The target is a bacterial HPr domain-containing protein, with this sequence: MKVTIRNRLGLHARAAGKLRNLAEQFQSQITVVSGHTTVNAKSVLGLMALEASQGTQLMLRAEGPDSEQALQALADLIEQRFGESE

Our starting nanobody, numbered sequentially along its chain, is: QVQLQESGGGLVQPGGSLRLSCAASGFSLSDYSMSWVRQAPGEGREWVSSIIISLDVSFYAKSVKGRFTIARDNVKNTLYLLMDSLKSDDTAVYYCAKATPRYATRYDSWGQGTQVTVSS

Modelled complex:
Amino acid sequence: MKVTIRNRLGLHARAAGKLRNLAEQFQSQITVVSGHTTVNAKSVLGLMALEASQGTQLMLRAEGPDSEQALQALADLIEQRFGESE
Amino acid sequence: QVQLQESGGGLVQPGGSLRLSCAASGFSLSDYSMSWVRQAPGEGREWVSSIIISLDVSFYAKSVKGRFTIARDNVKNTLYLLMDSLKSDDTAVYYCAKATPRYATRYDSWGQGTQVTVSS
Repeated sequence: MKVTIRNRLGLHARAAGKLRNLAEQFQSQITVVSGHTTVNAKSVLGLMALEASQGTQLMLRAEGPDSEQALQALADLIEQRFGESE
Repeated sequence: QVQLQESGGGLVQPGGSLRLSCAASGFSLSDYSMSWVRQAPGEGREWVSSIIISLDVSFYAKSVKGRFTIARDNVKNTLYLLMDSLKSDDTAVYYCAKATPRYATRYDSWGQGTQVTVSS
């Protein structure tokens, strides 16, 4: 599933923390792909290493019994700017 | 003792709206993720929507996104499903479910369900 970073500050520490905390609610293994880099969505350090700024396209991948719910939840969080006003 | 009781179902025409309620007792909605799951006759249960309370995140199955809204009232300890633009395919028994503490998609308590029938 493709998503685009919408918030002004991108995937900074607070946003990465929110993404990781949401990903941990699901049993599925979840990865985020940016170009040639693949990271575990359940790792804050991994997510920050993507250095994804506003407008960066990411690929979300999930495998497991709740993969569809996980992908919908993570996509919605990203589309909502991680709850940031900008 | 954890209890969940759904209400607000009924017969509506296509394009109509309903608000389902799920009254919770024996626990606080502010502490647990909650889901709506539906079951049409002769079919398995289909996930509809969830809210992860601790993160204030709501999310939806593709089939209902844009038409349904999950909401809650912590004072009344009640979960809601606001359904707009109803279609015949939405005909089902709707259950609310309480998630386990570990995963938002594992359920340890269910209500008895409320019937929603969309018929022209």

Every structure and every outcome we discuss is a computed prediction, and none is a measurement.

For p.Thr105Met, predicted binding to the target is higher than for the starting design. In the binder's CDR3 loop, Thr105 rests against target Phe26, Asp66 and Gln69 and hydrogen-bonds to Asp66. Methionine gives up that bond but keeps all three neighbours. Its flexible, nonpolar side chain may simply be a better partner for the Phe26 ring. We carry this edit forward.

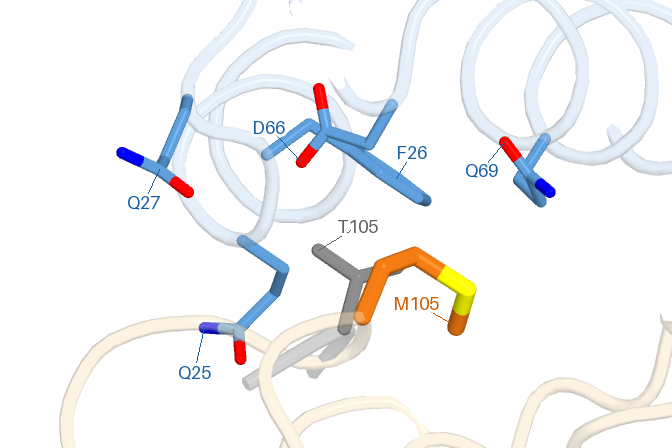
Here is p.Thr105Met, with the old side chain gray, the new one orange, and target Gln25, Phe26, Gln27, Asp66 and Gln69 blue. The close-ups each come from a single predicted structure, whose polar contacts are dashed; a bond that most other predictions lack is treated as absent in the text.

Two changes are made to the binder's CDR3: p.Pro101Gly/p.Arg106Asp. The predicted outcome for binding is a steep decline. Beforehand, Pro101 has no lasting contact with the target, and Arg106 lies against target Gln27. Afterwards, the binder cannot be placed with confidence. Glycine could loosen the loop, or aspartate could suit this acidic region poorly, but we cannot separate the two. Neither edit stays.

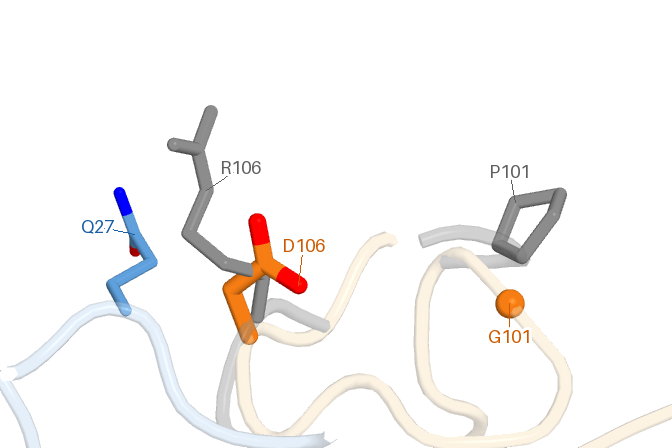
The p.Pro101Gly/p.Arg106Asp variant is laid onto the earlier design's pose, beside target Gln27.

A quick look at p.Ser54Thr/p.Arg106Asn: the pair seems binding-neutral in the prediction. At binder position 54, in CDR2, threonine only grazes target Gln25, just as serine does. At 106, the shorter asparagine keeps only a faint touch on target Gln27, which suggests that arginine's fuller contact is worth little. The best design so far is unchanged.

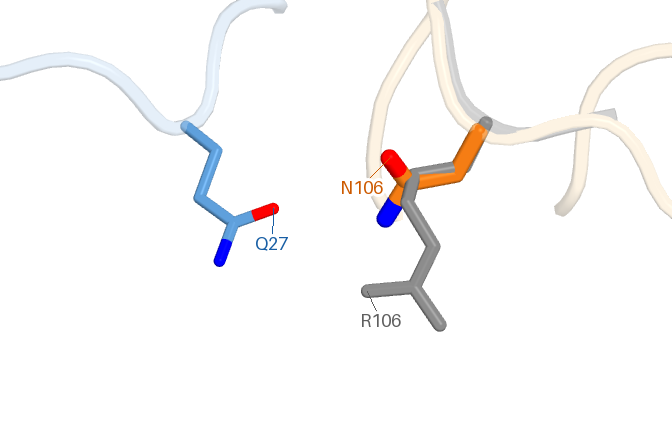
This view shows p.Arg106Asn with target Gln27.

The edit p.Tyr103Asn leaves the nanobody a weaker predicted binder. Tyr103, in CDR3, spans target Phe26 and Gln27, while asparagine reaches only Gln27. Binder Arg106 also loses its contact with that glutamine. A small amide probably cannot replace a broad ring against phenylalanine, so tyrosine stays.

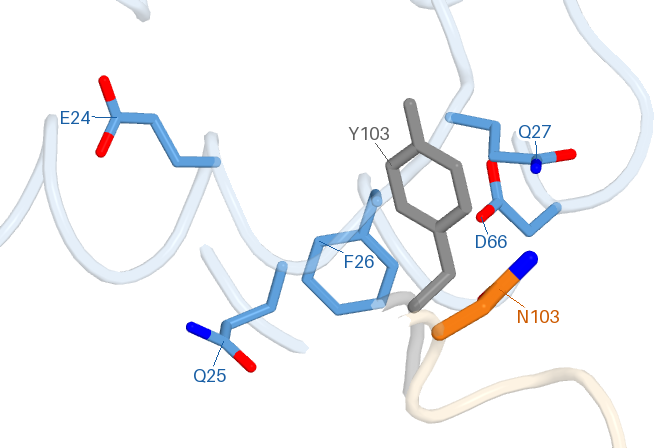
We see p.Tyr103Asn among target Glu24, Gln25, Phe26, Gln27 and Asp66.

If p.Ser54Glu is applied to the binder, binding is expected to go up. Where serine just brushes target Gln25, glutamate lies against both Asn21 and Gln25, one helical turn apart. That extra reach seems to outweigh the contacts lost elsewhere, between binder Trp47, Phe59 and Arg106 and target Gln72, Asp76 and Gln27, respectively. Glu54 joins Met105 in the best design so far.

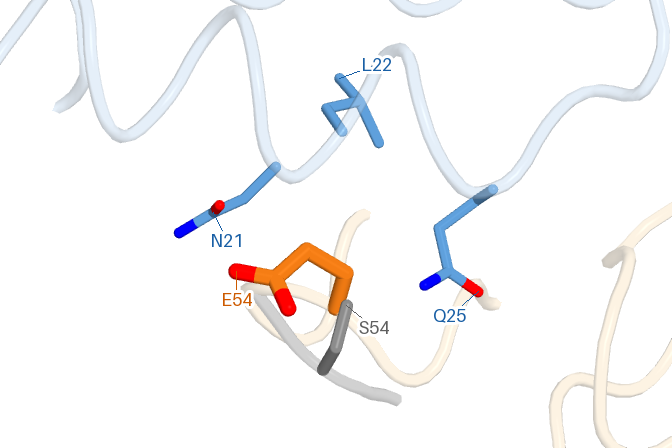
Here p.Ser54Glu appears with target Asn21, Leu22 and Gln25.

For p.Tyr103His, computed binding is much lower. Histidine keeps the contact with target Gln27 but loses Phe26, just as asparagine does. An aromatic ring alone is apparently not enough when it is smaller and more polar than tyrosine's. The contacts don't explain why this drop is so large. We keep Tyr103.

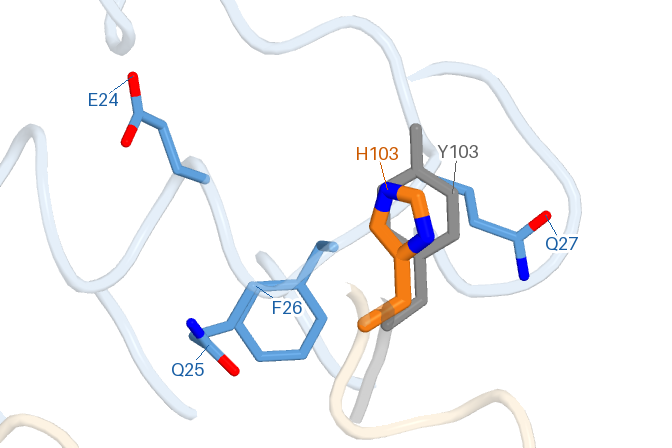
This is p.Tyr103His beside target Glu24, Gln25, Phe26 and Gln27.

A double change is made to the binder: p.Val57Phe/p.Met105Gly. The modelled outcome for binding is an improvement. In CDR2, Val57 touches only target Leu22, whereas phenylalanine also reaches Ala73, Asp76 and Leu77, bridging two helices across a largely nonpolar patch. Gly105, with no side chain, merely skims target Gln25, Phe26, Asp66 and Gln69. Meanwhile, binder Trp47 gains contacts with target Glu68 and Gln72, and binder Arg106 hydrogen-bonds to target Gln27. This variant alone cannot divide the credit, and both edits go forward.

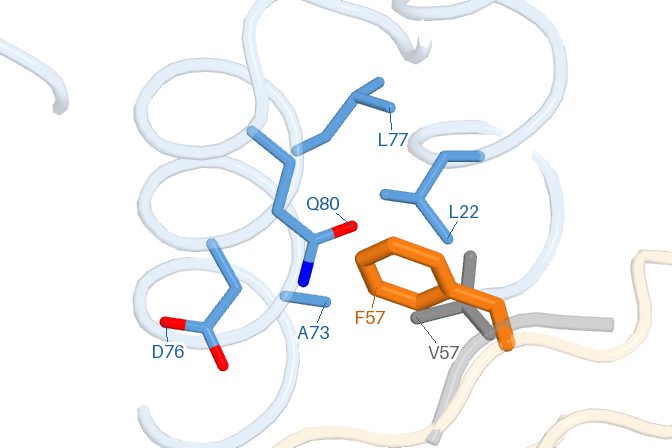
Around p.Val57Phe are target Leu22, Ala73, Asp76, Leu77 and Gln80.

A quick pass on p.Gly105Asp: it seems to hurt predicted binding badly. Where glycine hardly meets the surface, aspartate presses against target Asp66, and repulsion between the two negative charges is the likely problem. Binder Trp47 and Arg106 also lose target Glu68 and Pro65, respectively, and binder Tyr107 loses its hydrogen bond to target Gln69. Glycine stays.

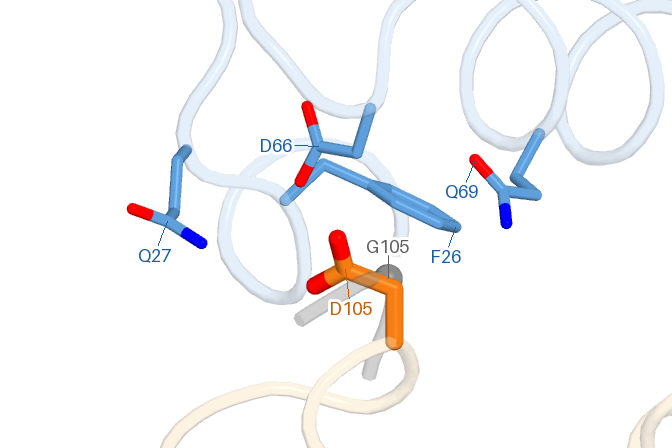
Here is p.Gly105Asp with target Phe26, Gln27, Asp66 and Gln69.

The edit p.Arg106Phe leaves the nanobody about as good a binder, by prediction. Arginine hydrogen-bonds to target Gln27 and leans on Pro65. Phenylalanine cannot form that bond, but lies across target Gln27, Pro65 and Asp66, while binder Trp47 loses target Glu68. It looks like an even trade, and we retain Arg106.

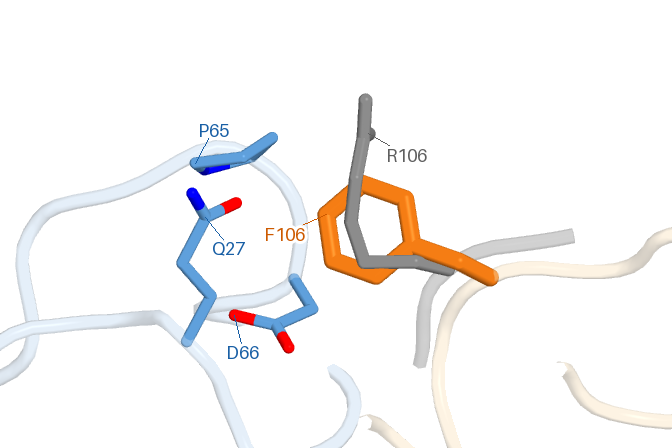
We see p.Arg106Phe next to target Gln27, Pro65 and Asp66.

If p.Ile53Glu is applied, binding is predicted to rise. Neither residue at this CDR2 position makes a consistent contact with the target, so direct contacts don't explain the gain. Nearby binder Leu55 does pick up target Gln25, which may mean that the loop settles a little differently. Glu53 becomes part of the best design so far.

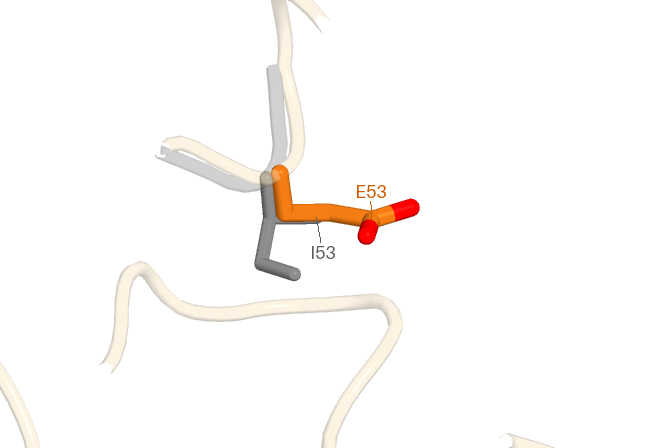
This close-up shows p.Ile53Glu, with no target residue near enough to draw.

For p.Phe57Ser, predicted binding is far lower. Phenylalanine covers target Leu22, Ala73, Asp76 and Leu77, but with serine there is no reliable pose from which to read contacts. Presumably a small hydroxyl side chain offers that nonpolar patch too little. Phe57 remains.

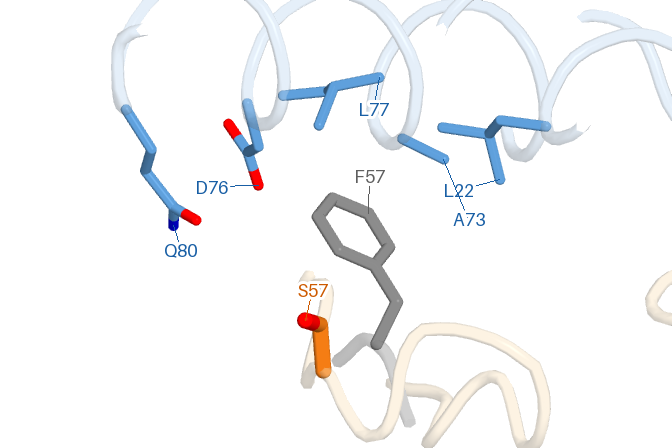
Here p.Phe57Ser is shown with target Leu22, Ala73, Asp76, Leu77 and Gln80.

A change is made in CDR3: p.Gly105Gln. The computed outcome for binding is a decline. Glutamine makes fuller contact than glycine with target Phe26, Asp66 and Gln69, yet other contacts shift. Binder Trp47 loses target Glu68, binder Phe59 loses target Gln72, and binder Leu55 exchanges target Gln25 for Asn21. Accommodating a polar side chain here may cost more than it returns, so we keep glycine.

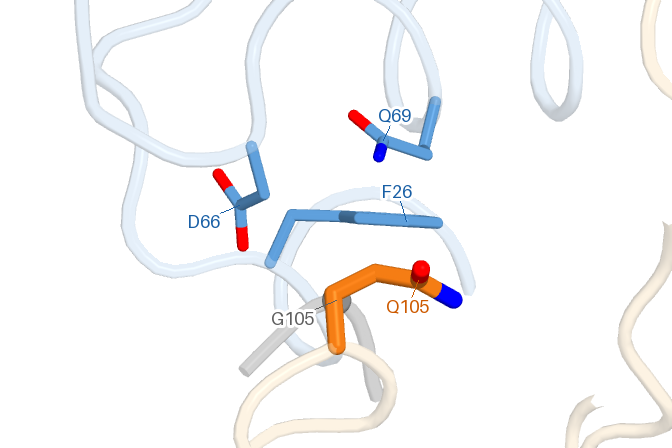
This is p.Gly105Gln beside target Phe26, Asp66 and Gln69.

A quick look at p.Leu55Tyr: it seems to hurt modelled binding a great deal. Leucine, in CDR2, sits on target Leu22 and Gln25, while tyrosine sits on Asn21 and Leu22. Binder Ile52 and Arg106 lose target Phe26 and Pro65, respectively, and the backbone hydrogen bond from binder Tyr60 to target Asp76 disappears. Such scattered losses suggest that the larger ring nudges the binder out of position. Leu55 stays.

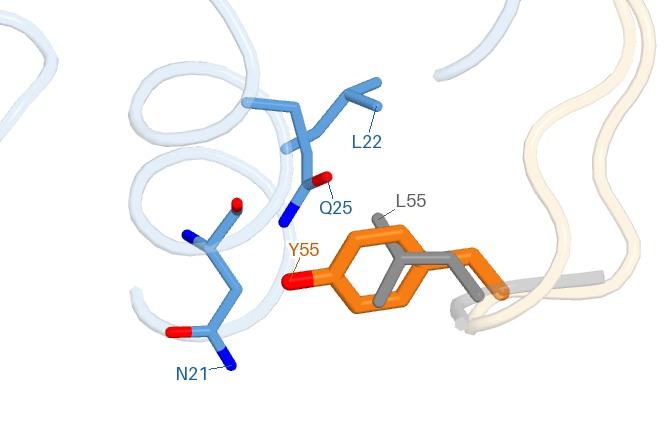
Around p.Leu55Tyr are target Asn21, Leu22 and Gln25.

With p.Arg106Gln, we are left with a roughly equal predicted binder. Glutamine only brushes target Gln27 and Pro65, giving up arginine's hydrogen bond and closer fit. Once again, those interactions appear dispensable. With nothing gained, the best design so far keeps arginine.

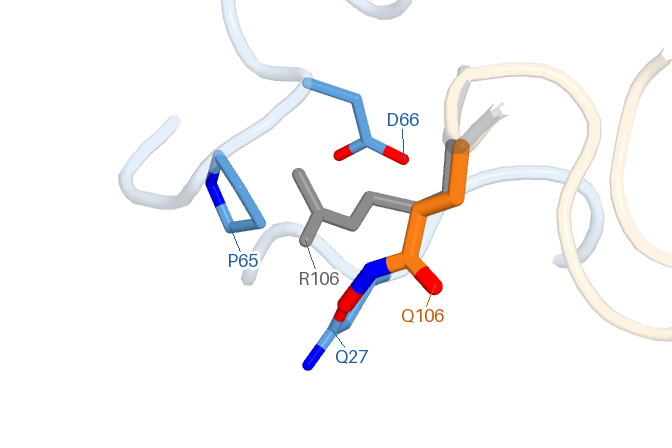
We see p.Arg106Gln with target Gln27, Pro65 and Asp66.

If p.Phe59Leu/p.Gly105Asn is applied, binding is expected to fall sharply. Phe59, in CDR2, lies against target Phe26, Gln69, Gln72, Ala73 and Asp76, while binder Gly105 makes only glancing contact. The variant's placement is too uncertain to interpret. Losing the ring, adding a polar group at 105, or both could be responsible, and we take neither edit.

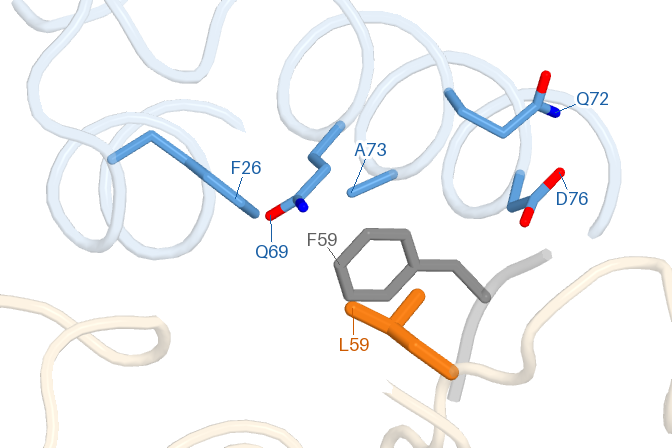
Here is p.Phe59Leu among target Phe26, Gln69, Gln72, Ala73 and Asp76.

For p.Phe59Ala, predicted binding is much lower. Of the broad surface under the ring, alanine touches only target Ala73. Binder Ile52 and Phe57 gain target Leu22 and Gln80, respectively, binder Leu55 moves from target Gln25 to Asn21, and binder Trp47 loses target Glu68. This reshuffling apparently cannot make up for the missing ring, which points to Phe59 as an anchor. It stays.

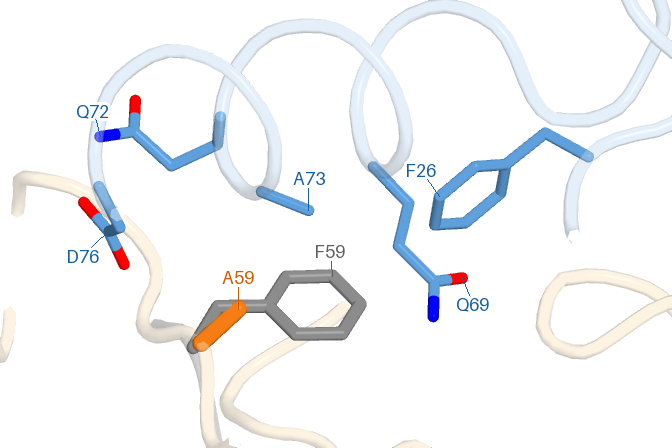
This view shows p.Phe59Ala with target Phe26, Gln69, Gln72, Ala73 and Asp76.

A change is made to the binder: p.Ala104Asn. The predicted outcome for binding is a large decline. Ala104, in CDR3, forms a backbone-to-backbone hydrogen bond with target Gln25. Asparagine still bonds to the Gln25 backbone and also touches target Phe26, but the pairing of the two main chains is gone. Binder Trp47 and Arg106 lose target Glu68 and Pro65, too. A small side chain probably lets the backbones approach closely, and we keep alanine.

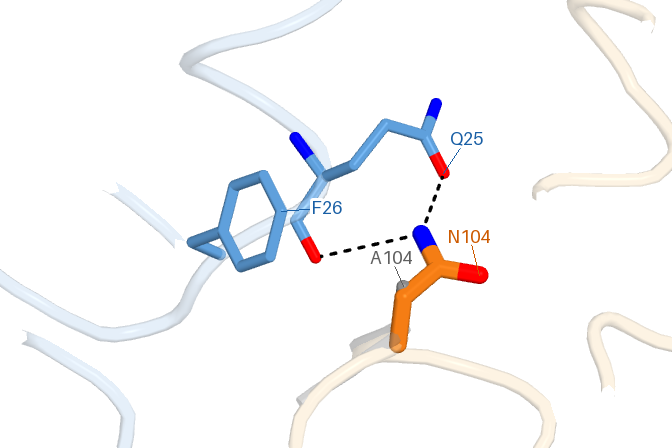
Here p.Ala104Asn appears beside target Gln25 and Phe26.

The edit p.Phe57Val leaves the nanobody a weaker binder in the prediction. Valine holds none of the ring's contacts with target Leu22, Ala73, Asp76 and Leu77, and binder Tyr60 loses its backbone hydrogen bond to Asp76. Because binder Gly105 is still present, this reversal isolates position 57 and supports a benefit from phenylalanine itself. We retain Phe57.

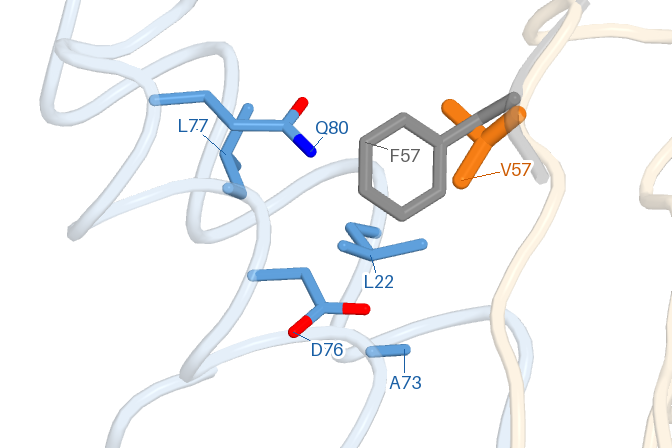
This is p.Phe57Val with target Leu22, Ala73, Asp76, Leu77 and Gln80.

If p.Leu55Gly is applied, computed binding drops steeply. Leucine's contacts with target Leu22 and Gln25 vanish, and its neighbours suffer as well. Binder Ile52 comes away from target Gln25 and Phe26, and binder Glu54 loses its hydrogen bond to Gln25. Taken with the tyrosine variant, this suggests that a medium-sized nonpolar side chain helps seat CDR2. Leucine stays.

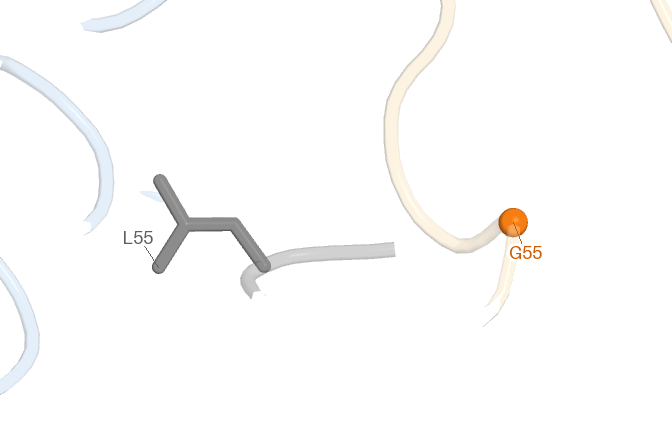
For p.Leu55Gly, the old binder is laid onto the new pose, with no target residue near enough to draw.

The best design overall carries p.Ile53Glu/p.Ser54Glu/p.Val57Phe/p.Thr105Gly relative to the start. It is predicted to bind far better, and its interface is modelled with confidence. Its sequence is: QVQLQESGGGLVQPGGSLRLSCAASGFSLSDYSMSWVRQAPGEGREWVSSIIEELDFSFYAKSVKGRFTIARDNVKNTLYLLMDSLKSDDTAVYYCAKATPRYAGRYDSWGQGTQVTVSS

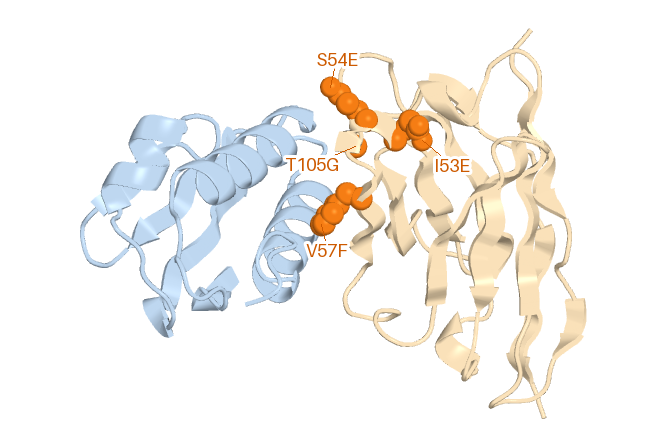
In the whole final complex, the target is pale blue, the binder pale orange, and the side chains that differ from the start are orange spheres.

So what does this target want from a binder? The predictions favor large aromatic side chains at three positions: Phe57 over target Leu22, Ala73 and Leu77, Phe59 across target Phe26 and the helix from Gln69 to Asp76, and Tyr103 against target Phe26 and Gln27. Every smaller replacement tried there lowers predicted binding. The binder's framework adds contacts that no edit tests directly, through Trp47, the Tyr60 backbone, and a salt bridge from Lys65 to target Asp76.

In the binder's CDR2, the predictions also favor leucine at 55 over either a bulky ring or no side chain, a glutamate at 54 long enough to bond with target Gln25, and a glutamate at 53 whose benefit seems indirect. In CDR3, they favor a small alanine at 104, preserving the backbone pairing with Gln25. At 105, methionine beats threonine and glycine beats glutamine and aspartate, although glycine and methionine are never compared on their own. The predictions therefore favor avoiding polar side chains there, above all a negative charge beside target Asp66. Binder position 106 is more forgiving, with arginine, phenylalanine and glutamine all expected to serve about equally well.